# Side-chain replacements in a minibinder against a MarR family regulator

The target is a DNA-binding MarR family transcriptional regulator from *Rhodothalassium salexigens*, or possibly one domain of it.

Target: MAIDSPFGGRPRPAHASLFLRDDALRRGSAGVIDAARLILADMDAVLDAEGLNRSHRDVLALIAADPGLSMGALQARLPLSKQNVHRLTATLLERELIRQEAGRDDRRRRLFYLTEAGEALDRRLFDAVRGRVKQAYRQAGPEAVNGFWLVVEALAAGGR

Starting binder, 75 residues: SLSSFFSFFSSQFEKIMEIEDDDELDEAFEEFDELYSEISSAIDDDDDDDDDEIYEGMLEIVSLYVKVKRKIRSR

Predicted complex (target, then binder):
């Protein structure tokens, strides 16, 4: 039976209270910020080629994750003014990267979906980060990845 | 006013969607495209307005503009 751990077989497992000490919290929070910067930078060449910025990417990603998202829901999820969200959305509509439909129950409500071109751009953006994420997951292993998902979800839930 | 622009834009949209002749369509689109640019510029110059009607109007004219572009492209 293998006794290796993802941490190279070190003899001490983390004590339950050690992961909540300030040095562990600083390591984790700084690490997420630094990783996010690298992942976002991987996408910049794709965005620049389309004449889009990271705020357009944020709108596109929200609609990709939640097809039929309303304008109000976009505004609630983005730390941007109503005017800025409308301008970002108008650009994506004009470039036919997203489309809008009237709501079934409220035809004045606009619901947003990716177009075929928007889905292709979303795939190109993911392809730009795929290698970095895949290599990191392979090095960390499946248990670490599962723990990572739990932490990321917990961080996101606290902000909503 | 921007409200007058939105109404005029909508009326021009209706006219251009009825055109079947390619040369007439190209001429009408030139004027329509210029009108779109004028309205877009006027909306940008009227920043900090809290009027939801302006924001909804912006999305409406983009929707109509895209429909005309699709008509042009599908010929």
């Amino acid at each position: 039976m293998a006794i290796d751990s993802p941490f190279g077989g070190r003899p001490r497992p983390a004590h339950a209270s050690l992961f909540l000490r300030d040095d562990a919290l600083r390591r984790g929070s700084a690490g997420v910020i630094d990783a996010a910067r690298l992942i976002l930078a991987d996408m910049d060449a794709v965005l620049d080629a389309e004449g889009l910025n990271r705020s357009h990417r944020d709108v596109l990603a929200l609609i990709a994750a939640d097809p039929g998202l309303s304008m109000g829901a976009l505004q609630a999820r983005l730390p941007l003014s109503k005017q800025n969200v409308h301008r970002l959305t108008a650009t994506l509509l004009e470039r036919e990267l997203i489309r809008q439909e009237a709501g079934r129950d409220d035809r004045r409500r606009r619901l947003f979906y990716l177009t075929e071109a928007g889905e292709a751009l979303d795939r190109r953006l993911f392809d730009a980060v795929r290698g970095r994420v895949k290599q990191a997951y392979r090095q960390a292993g499946p248990e670490a990845v599962n723990g990572f998902w739990l932490v990321v979800e917990a961080l996101a839930a606290g902000g909503r | 006013s921007l409200s007058s622009f939105f109404s005029f834009f909508s009326s021009q949209f209706e006219k251009i969607m009825e055109i079947e002749d390619d040369d007439e369509l190209d001429e009408a689109f030139e004027e329509f495209d210029e009108l779109y640019s004028e309205i877009s510029s006027a909306i940008d110059d009227d920043d900090d307005d809290d009027d939801d009607e302006i924001y909804e109007g912006m999305l409406e004219i983009v929707s109509l503009y895209v429909k005309v572009k699709r008509k042009i492209r599908s010929r």

The site centres on a target helix running from Lys82 to Glu94, with Glu96 in a nearby loop and Arg110 on a strand. The binder meets it mainly with its third helix, helped by its second. Binder Met58, Leu59 and Val62 pack against the target helix, while charged residues form salt bridges around them. All structures and changes in binding described here are computed, and none is measured. Each trial alters the working design, the best one up to that point.

## 1. Tyr36Lys/Tyr55Asn

Tyr36Lys/Tyr55Asn gives a better predicted binder and becomes the working design. On the second helix, Tyr36 packs on target Glu94 and hydrogen-bonds to it; lysine makes a salt bridge there instead. On the third, the smaller Asn55 still packs against target Gln83 and His86. The new charge pair plausibly helps, though either replacement could be responsible.

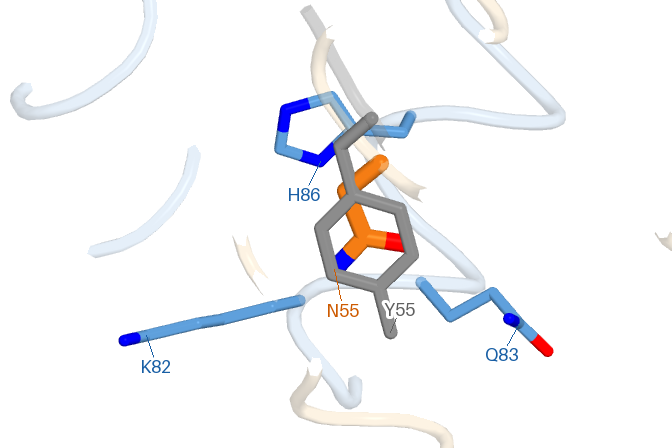
Tyr55Asn beside target Lys82, Gln83 and His86, with the old side chain gray, the new one orange and target residues blue. These views use one predicted model apiece and draw its polar contacts as dashes; some don't hold up in repeat predictions, and the text doesn't count them.

## 2. Met58Leu/Glu60Lys

With Met58Leu/Glu60Lys, the modelled interface deteriorates. Leucine keeps methionine's contacts with target His86, Arg87 and Ala90, and binder Asp49 gains contact with target Ser81. Lys60, however, gives up the salt bridge to target Arg110 and only grazes it. Reversing this charge is the more evident liability.

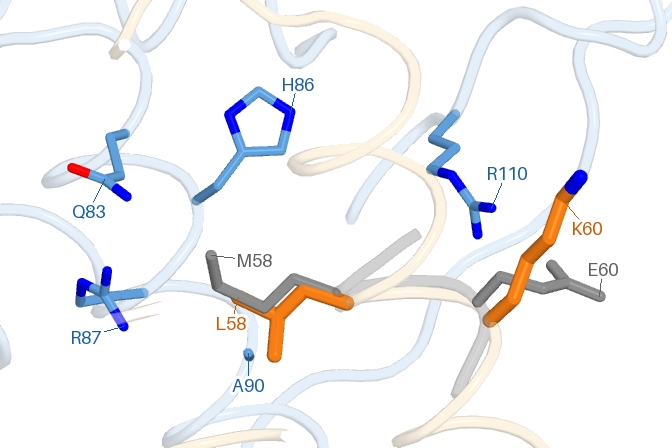
Met58Leu/Glu60Lys with target His86, Arg87, Ala90 and Arg110.

## 3. Asn55Asp/Met58Tyr

The Asn55Asp/Met58Tyr variant is a poorer predicted binder. Asp55 retains target His86 but loses Gln83, while Tyr58 retains target Ala90 but loses His86 and Arg87. The backbone of binder Glu56 gains a hydrogen bond to target Arg110, but binder Val62 leaves target Ala90. A rigid ring may follow this helical surface less well than flexible methionine.

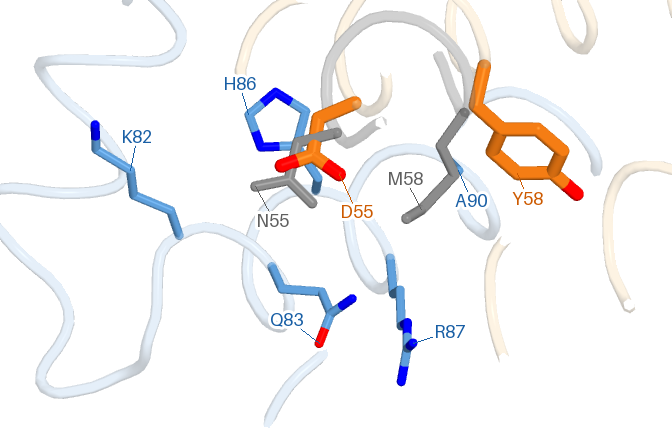
Asn55Asp/Met58Tyr with target Gln83, His86, Arg87 and Ala90.

## 4. Ile43Tyr/Glu56Arg

Ile43Tyr/Glu56Arg makes a far poorer predicted binder. On the second helix, Tyr43 packs against target Gln83 and Arg87, more than isoleucine does. Arg56, however, forfeits glutamate's hydrogen bond to target His86 and salt bridge to Arg110, and binder Asn55 and Met58 also lose packing. A positive charge probably suits this basic patch badly, although the tyrosine may also disturb its neighbours.

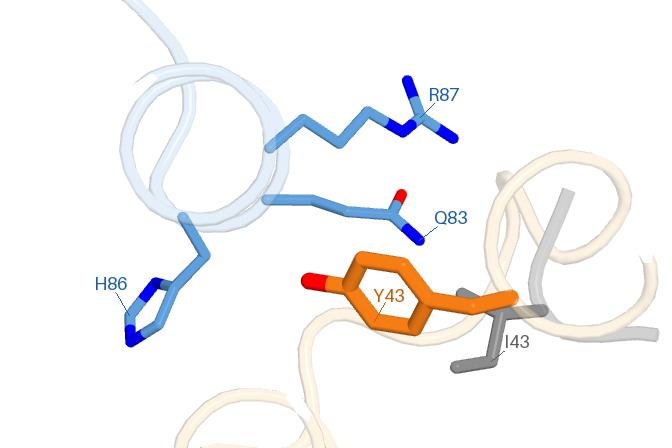
Ile43Tyr with target Gln83, His86 and Arg87.

## 5. Asp46Tyr/Val62Ala

The modelled interface improves with Asp46Tyr/Val62Ala, and both replacements are carried forward. In the loop before the third helix, Tyr46 brushes target Gln83, where aspartate has no steady contact. Ala62 keeps valine's contacts with target Ala90, Leu93 and Glu94. Elsewhere, binder Lys36 now packs on target Glu94, binder Leu59 reaches target Met71, and binder Met58 trades target Ala90 for Gln83. The smaller residue at 62 may let the helix settle differently, but its effect is not isolated.

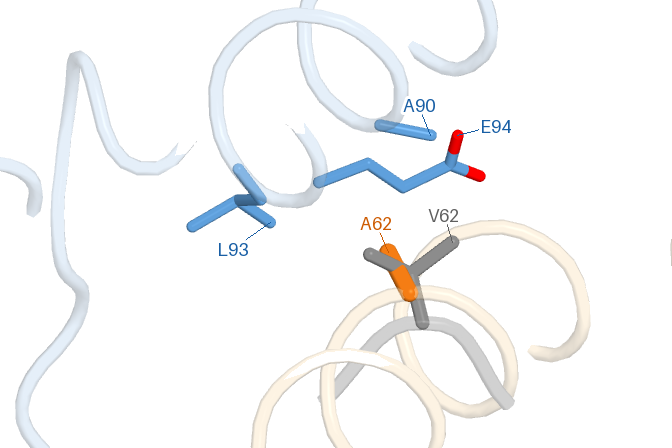
Val62Ala with target Ala90, Leu93 and Glu94.

## 6. Lys36Arg/Tyr46His

Lys36Arg/Tyr46His leaves predicted binding about the same, and the working design stays as it is. Arginine preserves the salt bridge to target Glu94, though without lysine's packing. Histidine touches target Gln83 as lightly as tyrosine does. Keeping a positive charge at 36 and a ring at 46 appears sufficient.

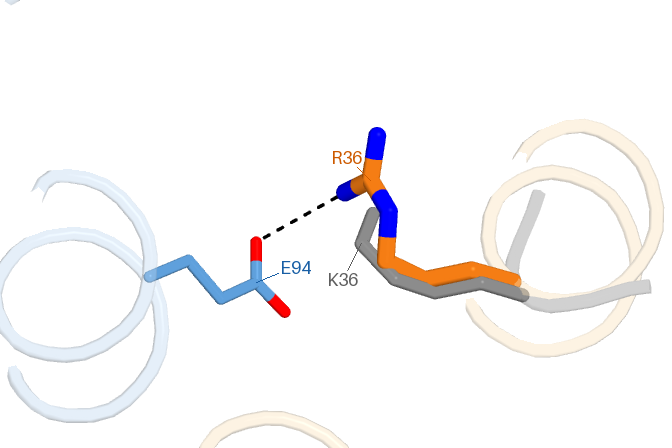
Lys36Arg with target Glu94.

## 7. Glu56Lys/Glu60Arg

Glu56Lys/Glu60Arg yields a poorer predicted binder. Lys56 loses the salt bridge to target Arg110, and Arg60 loses even glutamate's slight contact with it. Binder Asp49 picks up packing on target Gln83 without making up the difference. As in trials 2 and 4, the result suggests that this stretch of the third helix should stay acidic.

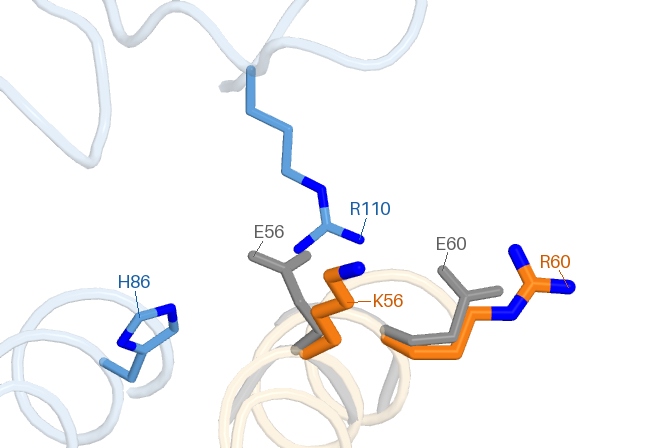
Glu56Lys/Glu60Arg with target His86 and Arg110.

## 8. Asn55Asp/Leu59Ile

The modelled interface deteriorates with Asn55Asp/Leu59Ile. Asp55 keeps its packing and adds a hydrogen bond to target Gln83, and binder Ser63 gains one to target Gln100. Ile59 retains leucine's contacts with target Met71, His86, Thr89, Ala90 and Arg110, and reaches Leu93, which binder Ala62 releases. These contacts do not explain the decline. Isoleucine's lower preference for helices is one possibility, but Asp55 also features in the poorer variant of trial 3.

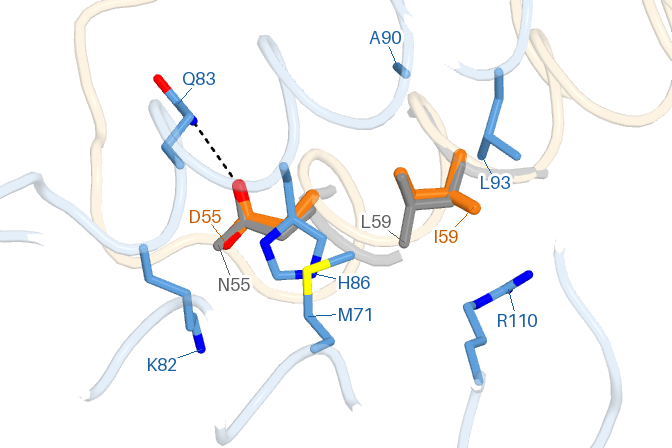
Asn55Asp/Leu59Ile with target Met71, Gln83, His86, Ala90, Leu93 and Arg110.

## 9. Leu59Tyr/Arg70Asn

Leu59Tyr/Arg70Asn is a far poorer predicted binder, with no reliable placement on the target. In the working design, Leu59 sits between the target helix, Met71 and Arg110, while binder Arg70 pairs with target Glu96. Tyrosine may be too bulky for the first site, and asparagine cannot form a salt bridge at the second.

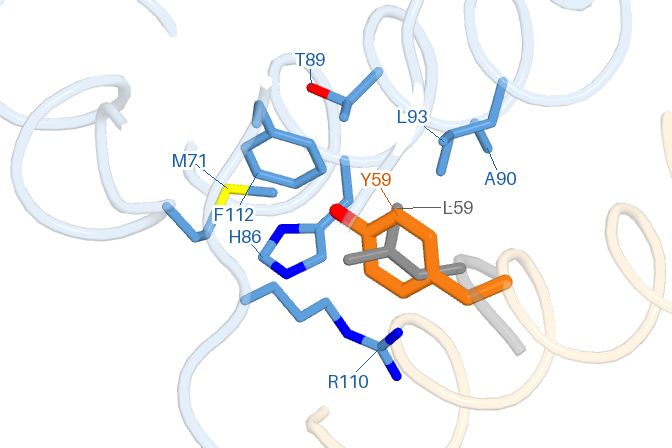
Leu59Tyr with target Met71, His86, Thr89, Ala90, Leu93, Arg110 and Phe112.

## 10. Asp44Arg/Asn55Glu

With Asp44Arg/Asn55Glu, the modelled interface deteriorates sharply. Glu55 gains a salt bridge to target Lys82 and a hydrogen bond to the backbone of target Gln83. On the second helix, however, Arg44 replaces a salt bridge to target Arg87 with a close approach of like charges. That repulsion is the likeliest cause.

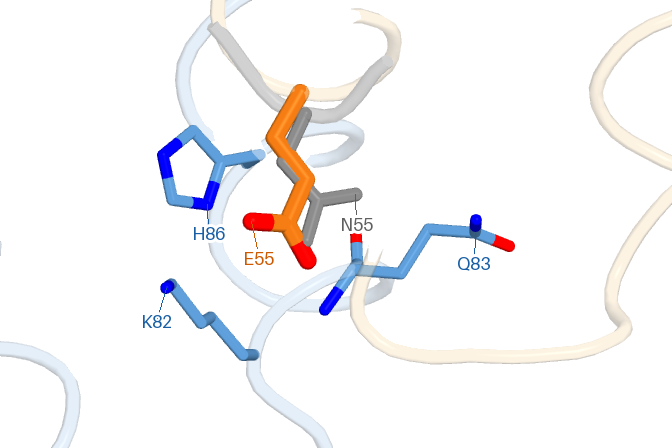
Asn55Glu with target Lys82, Gln83 and His86.

## 11. Ala62Val/Arg73Ile

Ala62Val/Arg73Ile produces a far poorer predicted binder whose position on the target is uncertain. Valine restores bulk where alanine meets target Ala90, Leu93 and Glu94, and isoleucine removes the charge that pairs with target Glu96. Earlier designs accommodate Val62, so suspicion falls more on the loss of Arg73.

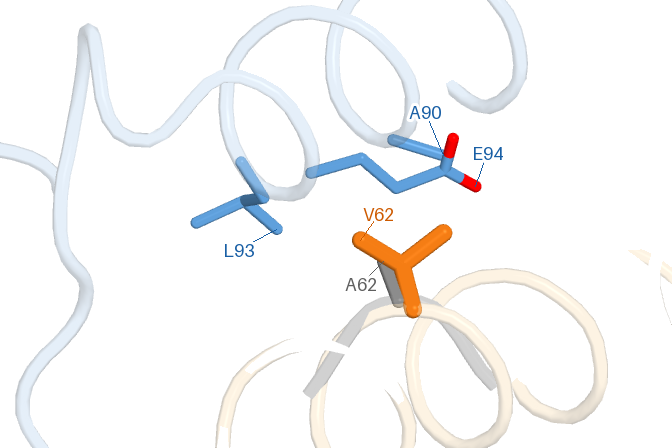
Ala62Val, laid onto the earlier design's pose, with target Ala90, Leu93 and Glu94.

## 12. Asp49Tyr/Met58Tyr

The Asp49Tyr/Met58Tyr pair makes a poorer predicted binder. In the loop, Tyr49 loses aspartate's contact with target Ser81 and only skims Gln83. This time Tyr58 keeps methionine's packing on target Gln83, His86 and Arg87, and adds a hydrogen bond to Gln83. The lost loop contact may matter, although both variants containing Tyr58 fall short.

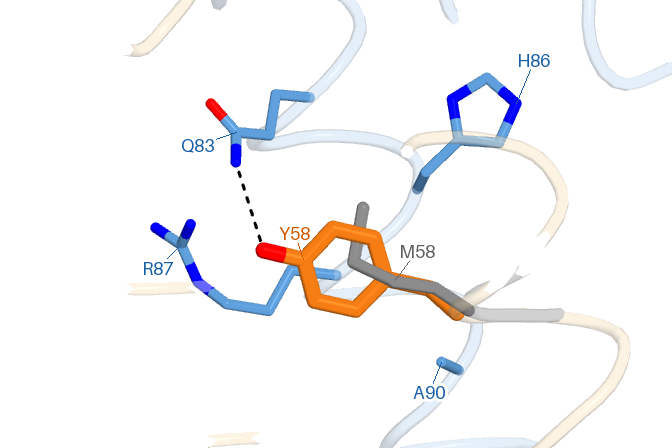
Met58Tyr with target Gln83, His86, Arg87 and Ala90.

## 13. Met58Leu/Leu59Ala

Met58Leu/Leu59Ala gives a far poorer predicted binder, and no dependable bound arrangement emerges. Both positions lie at the centre of the interface, against target His86 and its neighbours. Leu58 preserves packing in trial 2, so the likelier problem is that alanine is too short to fill the space Leu59 occupies.

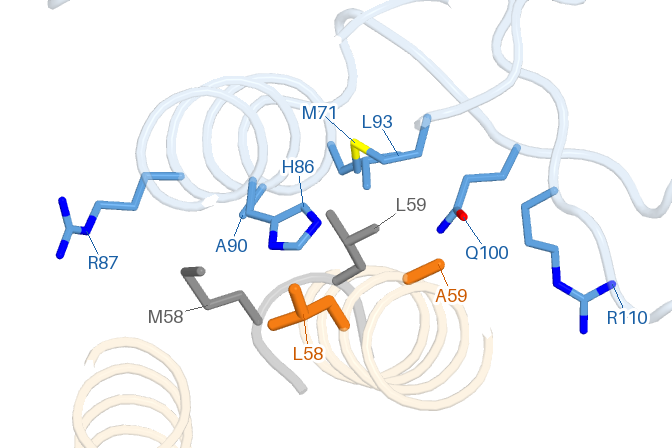
Met58Leu/Leu59Ala with target Met71, His86, Arg87, Ala90, Leu93 and Arg110.

## 14. Leu59Gln/Glu60Gln

The modelled interface deteriorates greatly with Leu59Gln/Glu60Gln. Gln59 hydrogen-bonds to target Thr89 and the backbone of His86, but gives up packing on Met71, Thr89 and Ala90. Neutral Gln60 makes no lasting contact, where glutamate lightly touches target Arg110. The new hydrogen bonds apparently cannot compensate for the lost hydrophobic packing and negative charge.

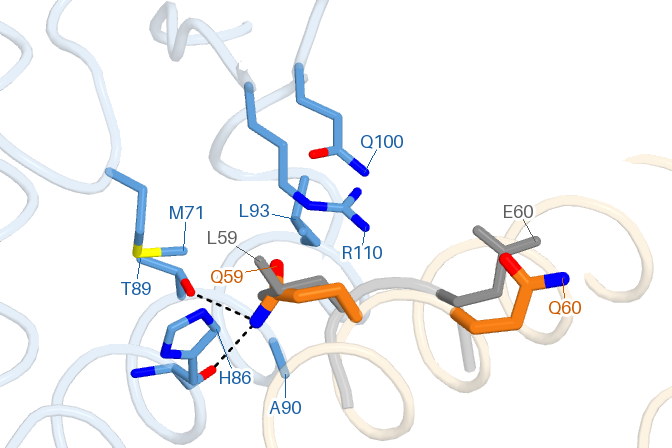
Leu59Gln/Glu60Gln with target Met71, His86, Thr89, Ala90 and Arg110.

## 15. Tyr46Asp/Asp49Thr

Tyr46Asp/Asp49Thr results in a far poorer predicted binder. Tyr46's light touch on target Gln83 and Asp49's packing on target Ser81 both disappear, and neither new residue makes steady contact. The decline is large for such modest losses. Because earlier designs tolerate Asp46, Thr49 is the stronger suspect, perhaps through an altered loop shape.

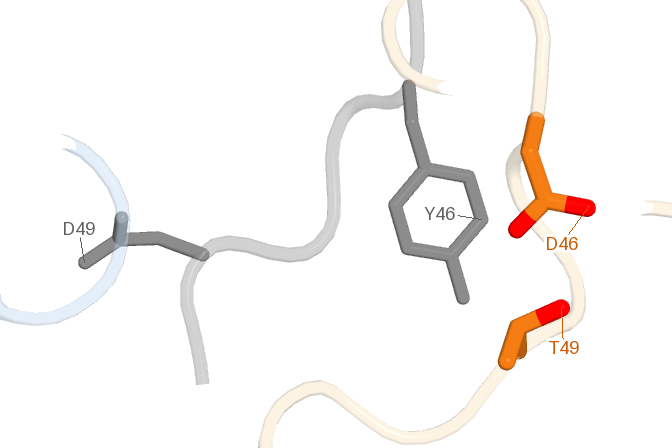
Tyr46Asp/Asp49Thr, with the old binder laid onto the new pose and no target residue near enough to draw.

## 16. Ile43Val/Lys69Tyr

The Ile43Val/Lys69Tyr variant is a far poorer predicted binder and cannot be placed with confidence. Ile43 has only marginal contact with target Gln83 and Arg87. Lys69, late in the third helix, hydrogen-bonds to the backbone of target Glu94 and pairs with Glu96. Losing this lysine probably costs more than trimming the isoleucine.

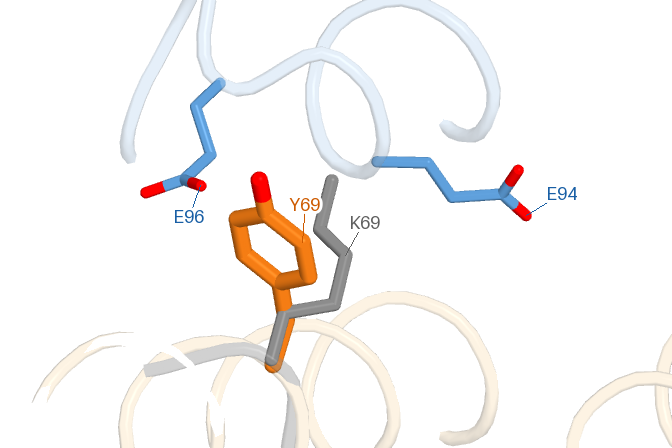
Lys69Tyr, laid onto the earlier design's pose, with target Glu94 and Glu96.

## 17. Asn55Phe/Leu59Phe

With Asn55Phe/Leu59Phe, the modelled interface deteriorates severely. Both rings extend the packing of the residues they replace, Phe55 to target Lys82 and Phe59 to target Leu93 and Phe112. Yet binder Met58 loses target Gln83, and binder Ala62 loses target Ala90 and Leu93. The added bulk may hold the rest of the helix away from the target.

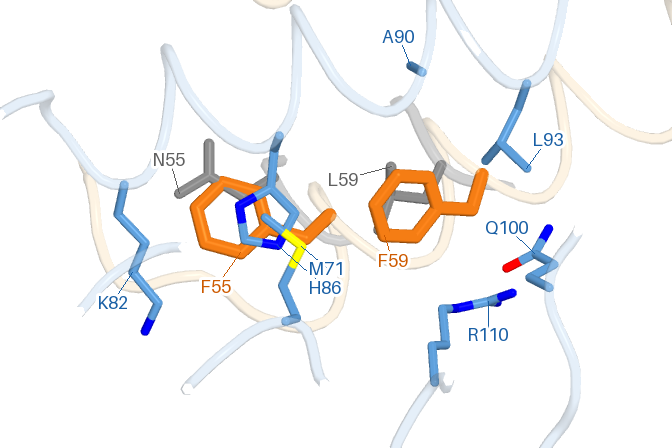
Asn55Phe/Leu59Phe with target Met71, Lys82, His86, Ala90, Leu93 and Arg110.

## 18. Asp49Thr/Glu60Pro

Asp49Thr/Glu60Pro is a far poorer predicted binder, without a trustworthy bound structure. Thr49 again replaces the aspartate that rests on target Ser81. Proline removes the acid near target Arg110 and, lacking a backbone amide hydrogen, may distort the third helix beside Leu59. Either could account for the result.

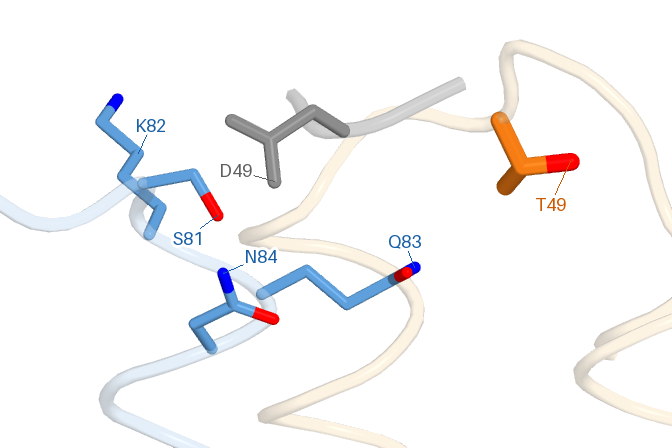
Asp49Thr, laid onto the earlier design's pose, with target Ser81, Lys82, Gln83 and Asn84.

## 19. Ile43Glu/Glu60Asp

Ile43Glu/Glu60Asp gives a better predicted binder and is adopted. Asp60 forms a salt bridge to target Arg110, which glutamate only grazes in the working design. Where Ile43 has marginal contact, Glu43 hydrogen-bonds to target Arg87 through its own backbone, as binder Tyr46 now does too. Binder Asp49 gains packing on target Lys82 and binder Asn55 a hydrogen bond to target Gln83, while binder Ala62 loses target Leu93. Both acids plausibly suit the basic surroundings, but their contributions cannot be separated.

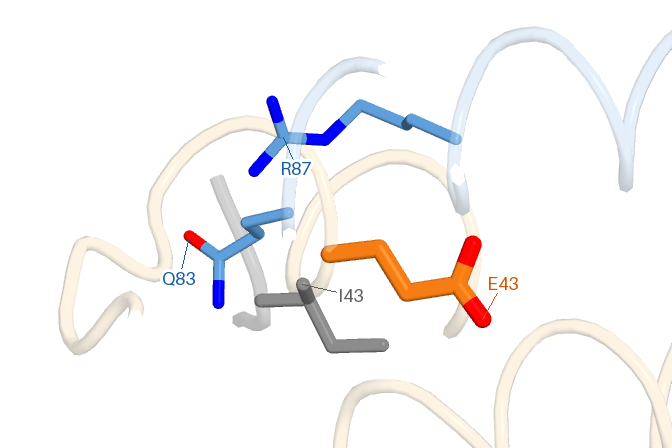
Ile43Glu with target Gln83 and Arg87.

## The resulting design

The best design comes from trial 19 and carries Tyr36Lys/Ile43Glu/Asp46Tyr/Tyr55Asn/Glu60Asp/Val62Ala. It is a far better predicted binder than the starting sequence, and its interface is modelled with confidence.

Final binder: SLSSFFSFFSSQFEKIMEIEDDDELDEAFEEFDELKSEISSAEDDYDDDDDDEINEGMLDIASLYVKVKRKIRSR

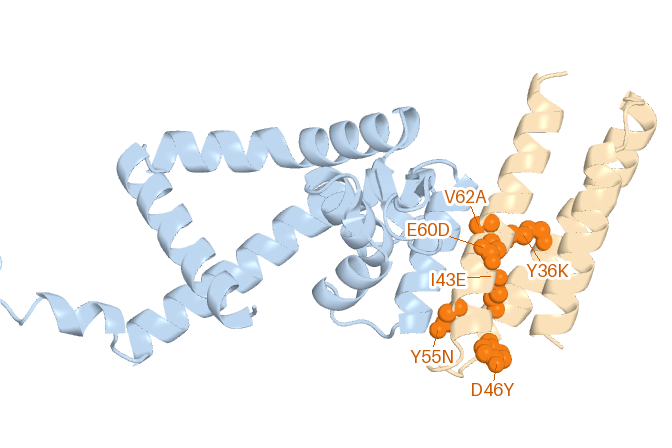
The final complex, with the target pale blue, the binder pale orange and side chains that differ from the start as orange spheres.

## What the target favors

Since replacements come in pairs, preferences at single positions are inferences. At the centre, the predictions favor moderately sized hydrophobic residues: binder Leu59 against target Met71, His86, Thr89, Ala90, Leu93 and Arg110, with flexible Met58 and small Ala62 alongside. Every variant that replaces Leu59 fares worse, whether the substitute is smaller, aromatic, polar or differently branched. Neutral Asn55 suits target Gln83 and His86.

Around this centre, the predictions favor complementary charge. The target's basic side calls for acids on the binder: Asp44 for Arg87, Asp52 for Lys82, and Glu56 and Asp60 for Arg110, with Glu43 nearby. Its acidic side calls for bases: lysine or arginine at 36 for Glu94, and Lys69, Arg70 and Arg73 around Glu96. In the binder's loop, Asp49 is worth keeping for its hydrogen bonds to target Ser81 and the backbone of Lys82 and Gln83, while 46 accepts tyrosine or histidine.

The predictions argue against positive charge at binder positions 44, 56 and 60, against losing it at 69, 70 or 73, and against proline within the third helix. They also disfavor aromatic rings at 55, 58 and 59, even where those rings add contacts.